# Fitting a helical minibinder to an SCP2 domain

A methionine on one of the target's helices, flanked by a tyrosine and a threonine, meets two binder helices at once. The target is an SCP2 sterol-binding domain-containing protein from Fervidibacillus, and the binder is a 92-residue minibinder. All structures and binding effects here are model predictions, so experiments might tell a different story.

Target sequence: MNLENMSMKDLWITISKTLNDNPKPFSDLKGVYQFELQGKEQTEIYQLSFENGVAKWSEGVERRADVVLEMKESDFPSFLTGKLKGMTAYMTGKLKIKGNISLAMKLESLLKQYSL

Starting binder: LELIRKRALSLMEIMMGVYEQHDKNPTEETYRAFKRASKELKAILRIMKRYVKENFDPESEDYKETILFLDNALQFADTIEEEVEEERRANQ

Co-folded model of the target and the binder:
Amino acid sequence: MNLENMSMKDLWITISKTLNDNPKPFSDLKGVYQFELQGKEQTEIYQLSFENGVAKWSEGVERRADVVLEMKESDFPSFLTGKLKGMTAYMTGKLKIKGNISLAMKLESLLKQYSL
Amino acid sequence: LELIRKRALSLMEIMMGVYEQHDKNPTEETYRAFKRASKELKAILRIMKRYVKENFDPESEDYKETILFLDNALQFADTIEEEVEEERRANQ
Repeated sequence: MNLENMSMKDLWITISKTLNDNPKPFSDLKGVYQFELQGKEQTEIYQLSFENGVAKWSEGVERRADVVLEMKESDFPSFLTGKLKGMTAYMTGKLKIKGNISLAMKLESLLKQYSL
Repeated sequence: LELIRKRALSLMEIMMGVYEQHDKNPTEETYRAFKRASKELKAILRIMKRYVKENFDPESEDYKETILFLDNALQFADTIEEEVEEERRANQ
């Protein structure tokens, strides 16, 4: 609900702060996630990386992605909160995953440990 | 057809649970459990797909959504199996 009303930039800042305030669930995670969020007129690209207990985000392609997640921009807040289950989204075609599937599942699992 | 999609989702969640056990603890025992579960679940998904194709109208939207759902489940299972095999080969 709160995430759905945020600008995309504010949403990413909020996610980054939430993750870094409690790095334990991802302390051993290393990987680069690329999100391709399909808007009405264009697709926005963001990256989220985990390394050494720090989560960082960027707009555009900054690093080589280990996994690419494609979904509608309007579905992204629901994906983050867990209202849109990743497996359901994949099976209905709302989510496309390219690359390291294990990392994609680890992301969904770790997000459940946060209050988004 | 909604019930078929719900069952397929449940089967995939079972497969993912067994996959995660192997990912966290990669032993011969957890590998064999994953391989057995994946094989059995894909077989069930294929039977479900055949049942849908034999008993429902291919022009309906519900049919199309259900076939897509089952195909995506099978593709996901294949991708995960390949990832497990690649990791296993890399650790030899």

That methionine is M91, part of a hydrophobic target surface with M87, Y90, I101 and M105. Below, residues numbered 87 or higher are the target's, and all others are the binder's. Each candidate is made from the best design so far, the parent, and compared with it.

## The polar edge and the methionine patch

How does E83K look for binding? Poor; predicted binding deteriorates. In the parent, E83 on binder helix 3 hydrogen bonds to the backbone of target S102, whereas lysine finds no lasting partner. A carboxylate can accept a bond from a backbone NH and lysine cannot, which probably explains the loss.

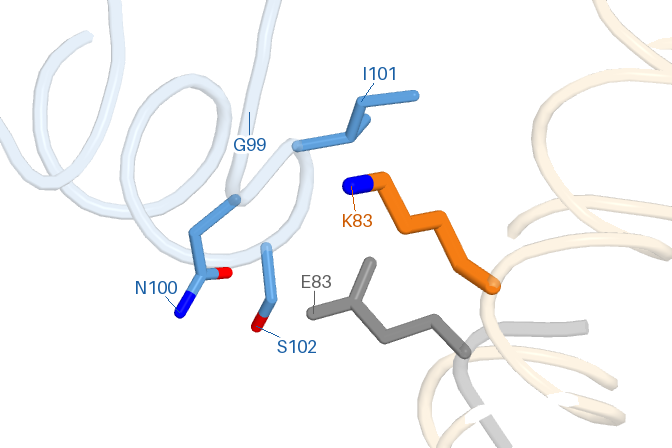
E83K beside target G99, N100, I101 and S102, with the old side chain gray, the new one orange and target residues blue. Dashes in these pictures mark polar contacts in a single prediction; the text counts only contacts that most of the models share.

Is binding lower or higher after M12W? Much lower, by prediction. M12 on helix 1 lies against target M87 and M91, and with tryptophan the binder cannot be placed reliably. A rigid double ring may be too bulky for a space that suits a flexible chain.

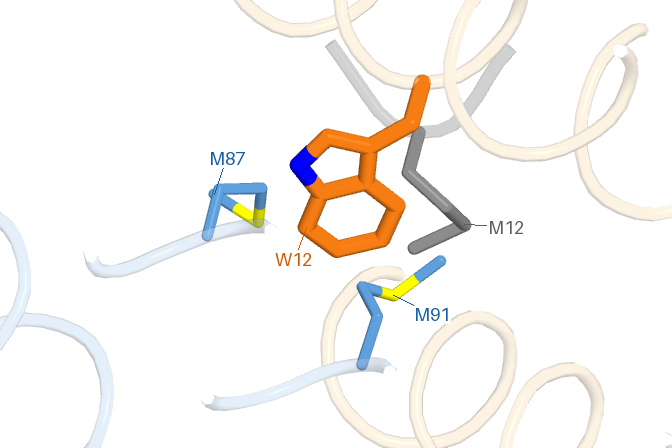
M12W with target M87 and M91.

Should F69L, A73E, Q75E and I80V go into affinity maturation together? No; they seem to undermine modelled binding severely. In the parent's helix 3, F69 and A73 meet target M91, Q75 grazes Y90 and I80 meets I101. The candidate has no dependable pose. Added charge beside hydrophobic residues is a plausible cause, but no substitution is isolated.

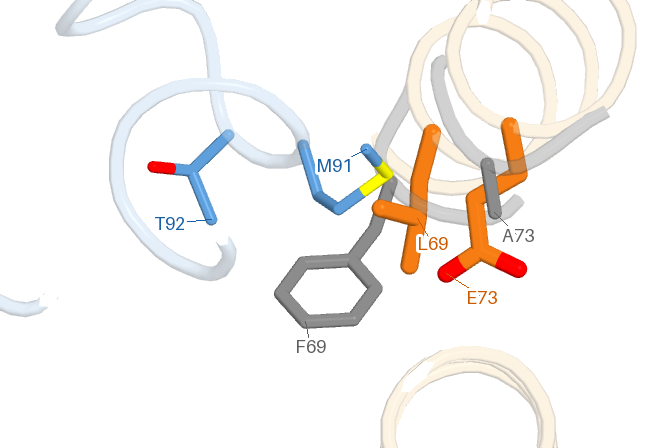
F69L and A73E with target M91 and T92.

How does F69A look for binding? Promising: predicted binding improves, and this candidate becomes the parent. Phenylalanine touches target M91 and T92, while alanine keeps only M91. Elsewhere, binder L9 gains M91, E13 gains M87, Y19 moves its packing from M105 to S102, and A73 loses M91. Removing the ring may let helix 1 settle more snugly.

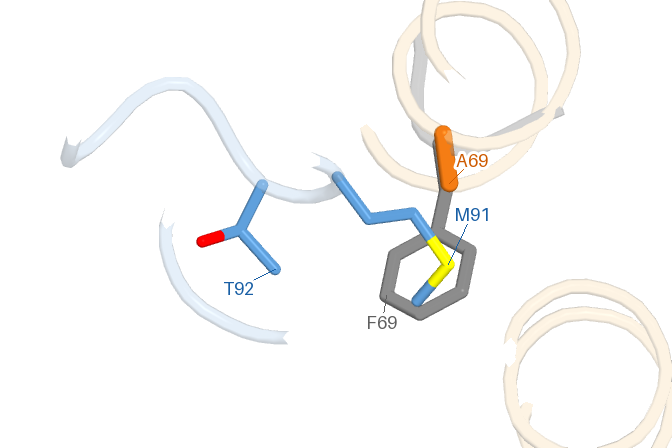
F69A with target M91 and T92.

Does binding fall or rise with M16W? It rises in the prediction, so W16 joins A69 in the parent. Methionine at this helix 1 position contacts target M87 and M105; tryptophan keeps both and also reaches S102. The broad indole probably covers surface that the slimmer chain leaves open.

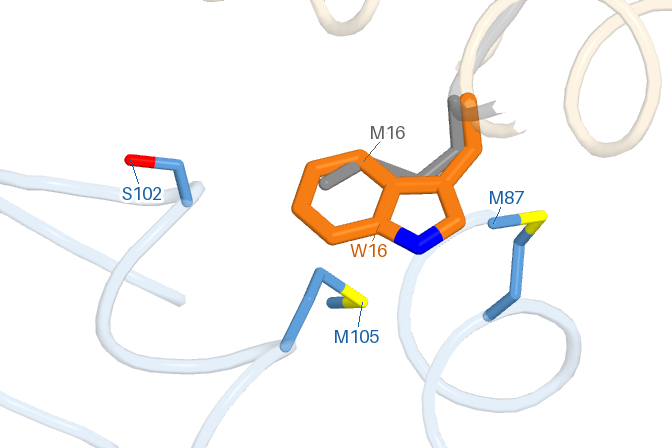
M16W with target M87, S102 and M105.

## The hydrophobic center and its borders

Should A8Q, M12F, Y19L and T79Y be carried forward as a set? No; computed binding drops steeply. In the parent, A8 skims target M91, M12 touches M87, Y90 and M91, Y19 meets S102, and T79 meets I101. No trustworthy pose emerges for the candidate, so its contacts cannot show which substitution is responsible.

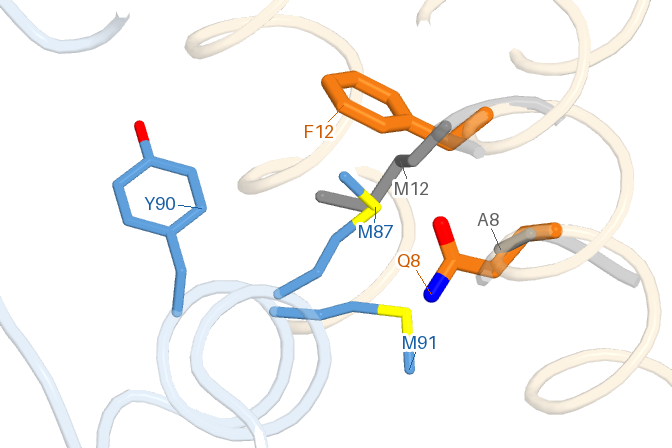
M12F and A8Q laid onto the parent's pose, with target M87, Y90 and M91.

What is the outlook for F76H? Very poor; predicted binding deteriorates sharply. F76 on helix 3 rests against target Y90 and I101, and histidine leaves the binder's placement uncertain. Its ring is smaller and more polar, which suggests that being aromatic is not enough at this hydrophobic spot.

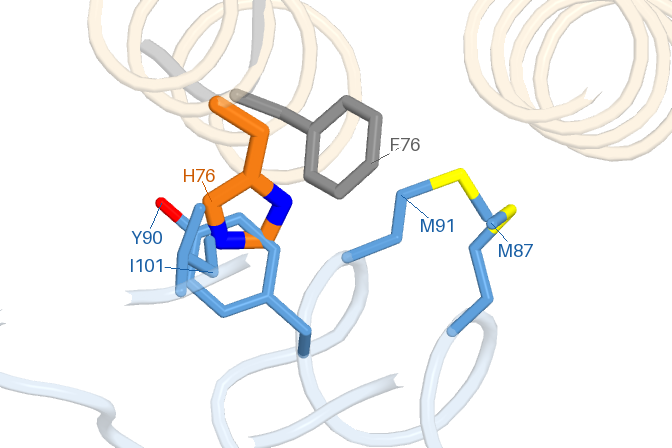
F76H laid onto the parent's pose, with target M87, Y90, M91 and I101.

Is binding lower or higher after F76M? Far lower, in the model. Methionine keeps target Y90 and I101 and adds M87, and binder N72 gains Y90, but E13 loses M87 and I80 loses S102. These exchanges hardly explain so large a drop. Together with the histidine result, they suggest that the site needs both phenylalanine's flat shape and its nonpolar character.

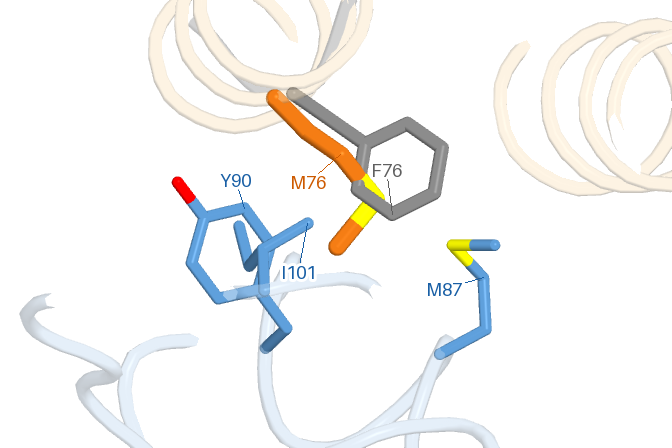
F76M with target M87, Y90 and I101.

Does A8W belong in affinity maturation? No; it is predicted to undermine binding badly. A8 on helix 1 only brushes target M91, and with tryptophan no convincing complex forms. A faint contact need not mean that there is room for a large side chain.

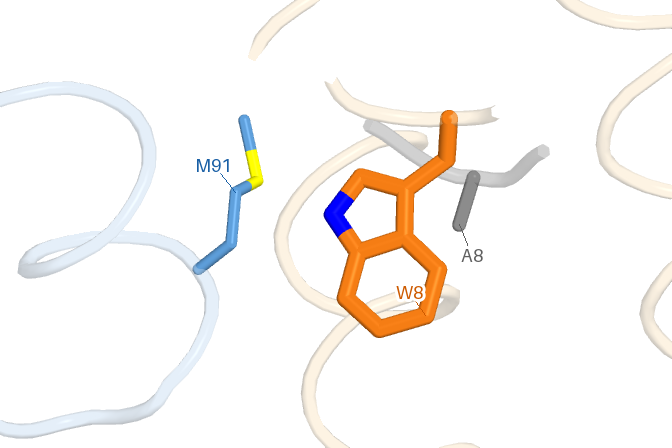
A8W with target M91.

How does A69L look? Poor; modelled binding weakens. Leucine touches target M91 as alanine does, while binder L9 trades M87 for T88 and A73 regains M91. Since alanine outperforms both leucine and phenylalanine here, extra bulk probably disturbs the seating of neighboring residues.

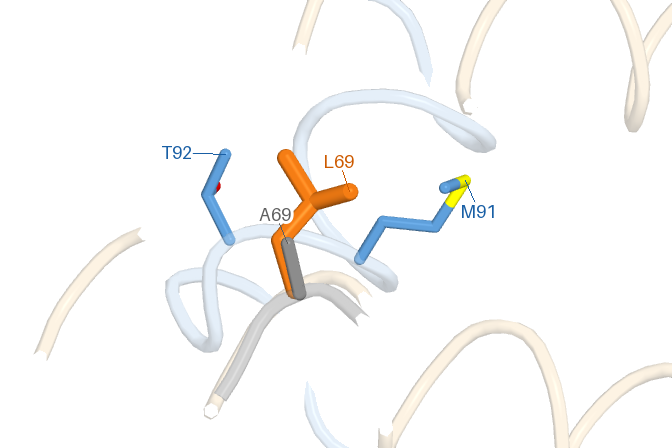
A69L with target M91 and T92.

Is binding weaker or stronger with E13M? Neither; the prediction is essentially the same, and the parent keeps E13. Both side chains lean on target M87 from helix 1, so a more hydrophobic residue appears to add little there.

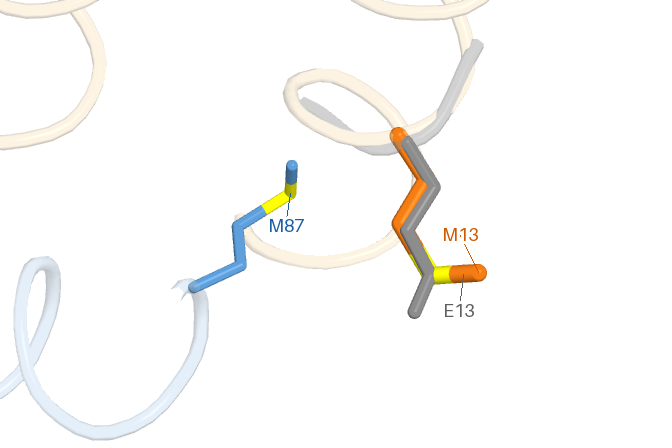
E13M with target M87.

Should M12F go forward on its own? No; it seems to damage computed binding heavily. Methionine reaches target M87, Y90 and M91, whereas phenylalanine loses Y90. As with tryptophan, a stiff ring probably fits this space badly. The substitution could also account for the result of the earlier set that contains it, though that does not clear its companions.

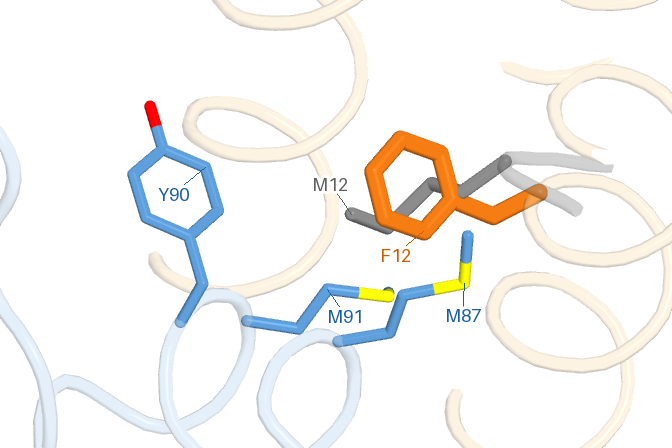
M12F with target M87, Y90 and M91.

## Across both helices, from M91 to the target's strand and loop

How do W16Y, L68E, A69Q and F76M look together? Very poor; predicted binding deteriorates greatly. Y16 lacks tryptophan's contact with target S102, E68 gives up a light touch on M91 and T92, Q69 adds T92, and M76 adds M87. The binder shifts, and among other changes its D23 loses a salt bridge to target K106. F76M is harmful alone, but the share of the others is unknown.

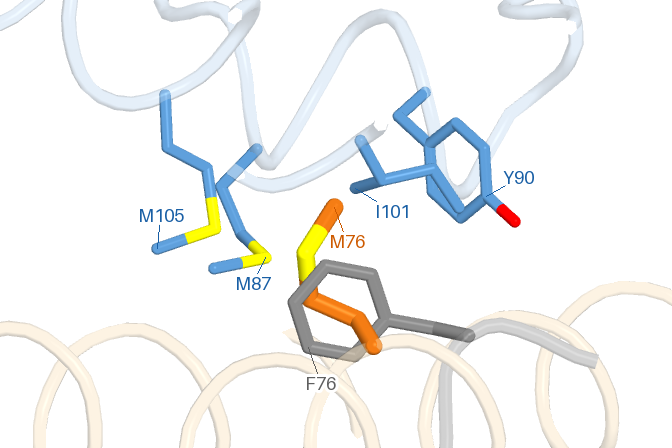
F76M with target M87, Y90, I101 and M105.

Is binding lower or higher after M12L, E13Q, S60T and T79R? Higher, by prediction, and all four pass into the parent. R79 on helix 3 keeps threonine's contact with target I101 and adds hydrogen bonds to Y90 and the backbone of I97 and G99. L12 retains M87 and M91 but not Y90, Q13 stays on M87, and loop position 60 remains out of contact.

Binder N72 and A73 also gain contacts with target Y90 and M91 respectively, and Q75 now hydrogen bonds to Y90. Arginine's long reach and its donor groups suit backbone carbonyls, making it a plausible contributor, but no candidate tests it alone.

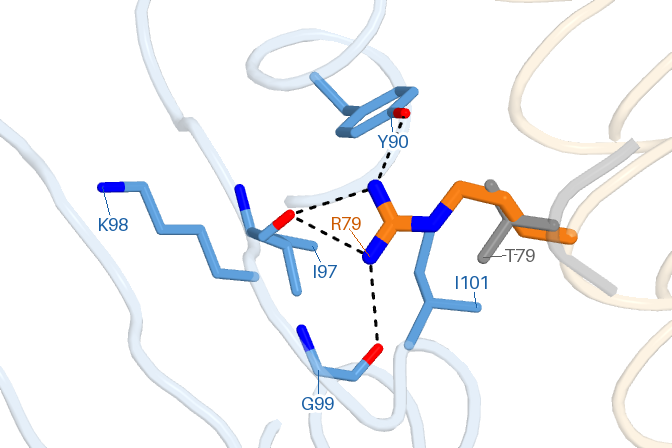
T79R with target Y90, I97, K98, G99 and I101.

## The face around M87 and M91, and its rim

Should F76D enter affinity maturation? No; it is expected to undermine binding drastically. F76 now nestles among target M87, Y90, I101 and M105, and with aspartate the model finds no reliable arrangement. A short, charged side chain would give up that packing and be costly to bury.

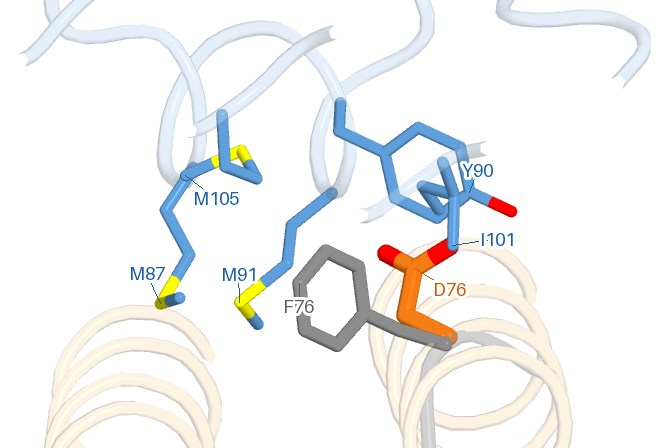
F76D laid onto the parent's pose, with target M87, Y90, M91, I101 and M105.

How does L12Q look for binding? Poor; computed binding declines. Glutamine still touches target M87 and adds a hydrogen bond to its backbone, but loses M91, as does binder A73. W16 gains target K106. The new bond apparently fails to repay the cost of putting a polar amide between methionines.

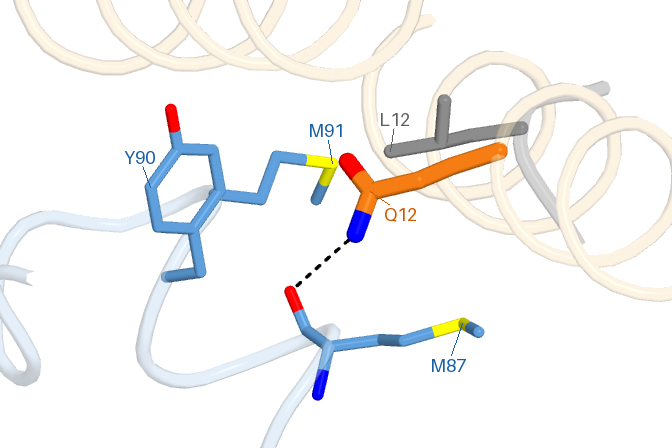
L12Q with target M87, Y90 and M91.

Does binding go down or up with A73H? Far down, in the prediction. A73 on helix 3 sits against target M91, and histidine leaves no credible pose. The likely reason is that a polar ring cannot fit where a methyl group does.

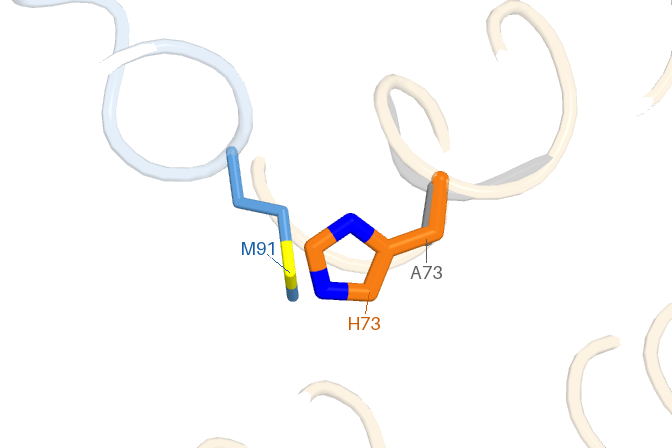
A73H laid onto the parent's pose, with target M91.

Should Y19K go into affinity maturation? It is optional; predicted binding seems about the same, and the parent keeps Y19. On helix 1, lysine replaces tyrosine's packing against target S102 with a hydrogen bond. Binder E83 gains I101, while Q13 loses M87, F76 loses M105 and D23 loses its salt bridge to K106. The gains and losses may roughly cancel.

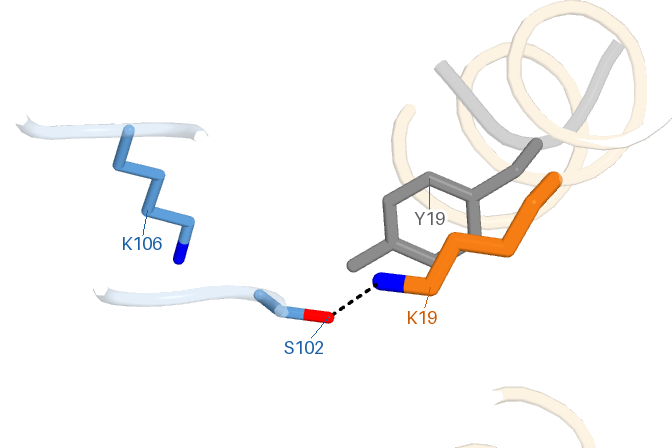
Y19K with target S102 and K106.

How does A8W look in the present parent? Very poor; modelled binding again deteriorates sharply. This time tryptophan turns alanine's glancing touch on target M91 into a full contact, but binder Q13 loses M87 and A73 loses M91. The ring may wedge nearby surfaces apart.

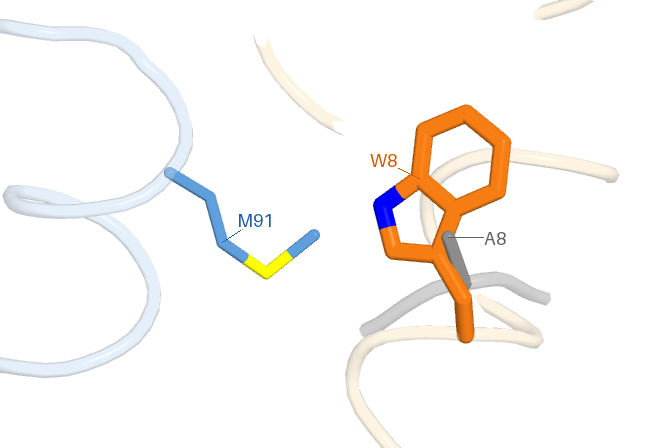
A8W beside target M91.

## The whole interface

The best design overall is the candidate that adds M12L, E13Q, S60T and T79R to F69A and M16W. Its predicted binding is far better than that of the starting binder, and its interface is modelled with confidence.

Final binder: LELIRKRALSLLQIMWGVYEQHDKNPTEETYRAFKRASKELKAILRIMKRYVKENFDPETEDYKETILALDNALQFADRIEEEVEEERRANQ

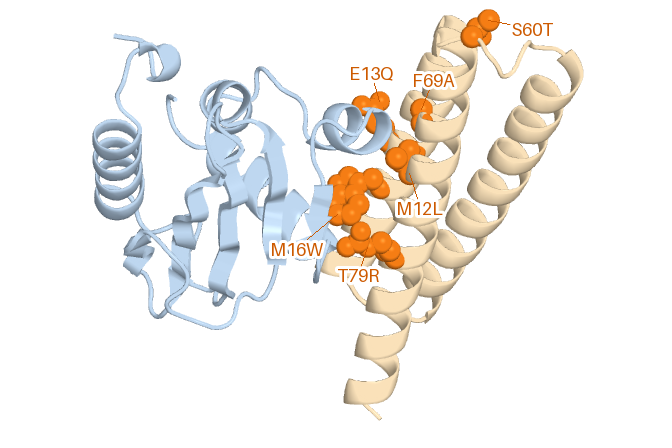
The final complex, with the target pale blue, the binder pale orange and side chains that differ from the start as orange spheres.

What does this target want from a binder? The predictions favor a closely fitted hydrophobic face over its M87, Y90, M91, I101 and M105. At the center, binder position 76 does best with phenylalanine, while histidine, methionine and aspartate all fare far worse. Position 16 benefits from tryptophan. Position 12 suits a nonpolar chain without a ring, such as leucine or methionine, and shares target M87 and M91 with binder L9. Around M91, the predictions favor alanine at binder positions 8, 69 and 73.

The favored design surrounds this face with polar contacts. Binder N72 bonds to the backbone of target Y90 and M91, Q75 to Y90, R79 to Y90 and the backbone of I97 and G99, and E83 to the backbone of I101 and S102, while D23 pairs with K106. Of these binder residues, only E83 is tested alone. Positions 13 and 19 appear more forgiving.

The predictions argue against rings at position 12, added bulk beside target M91, polar side chains at 12 or 76, and a positive charge at 83. A new contact is not enough to justify a substitution, because it can come at the expense of the neighbors' fit.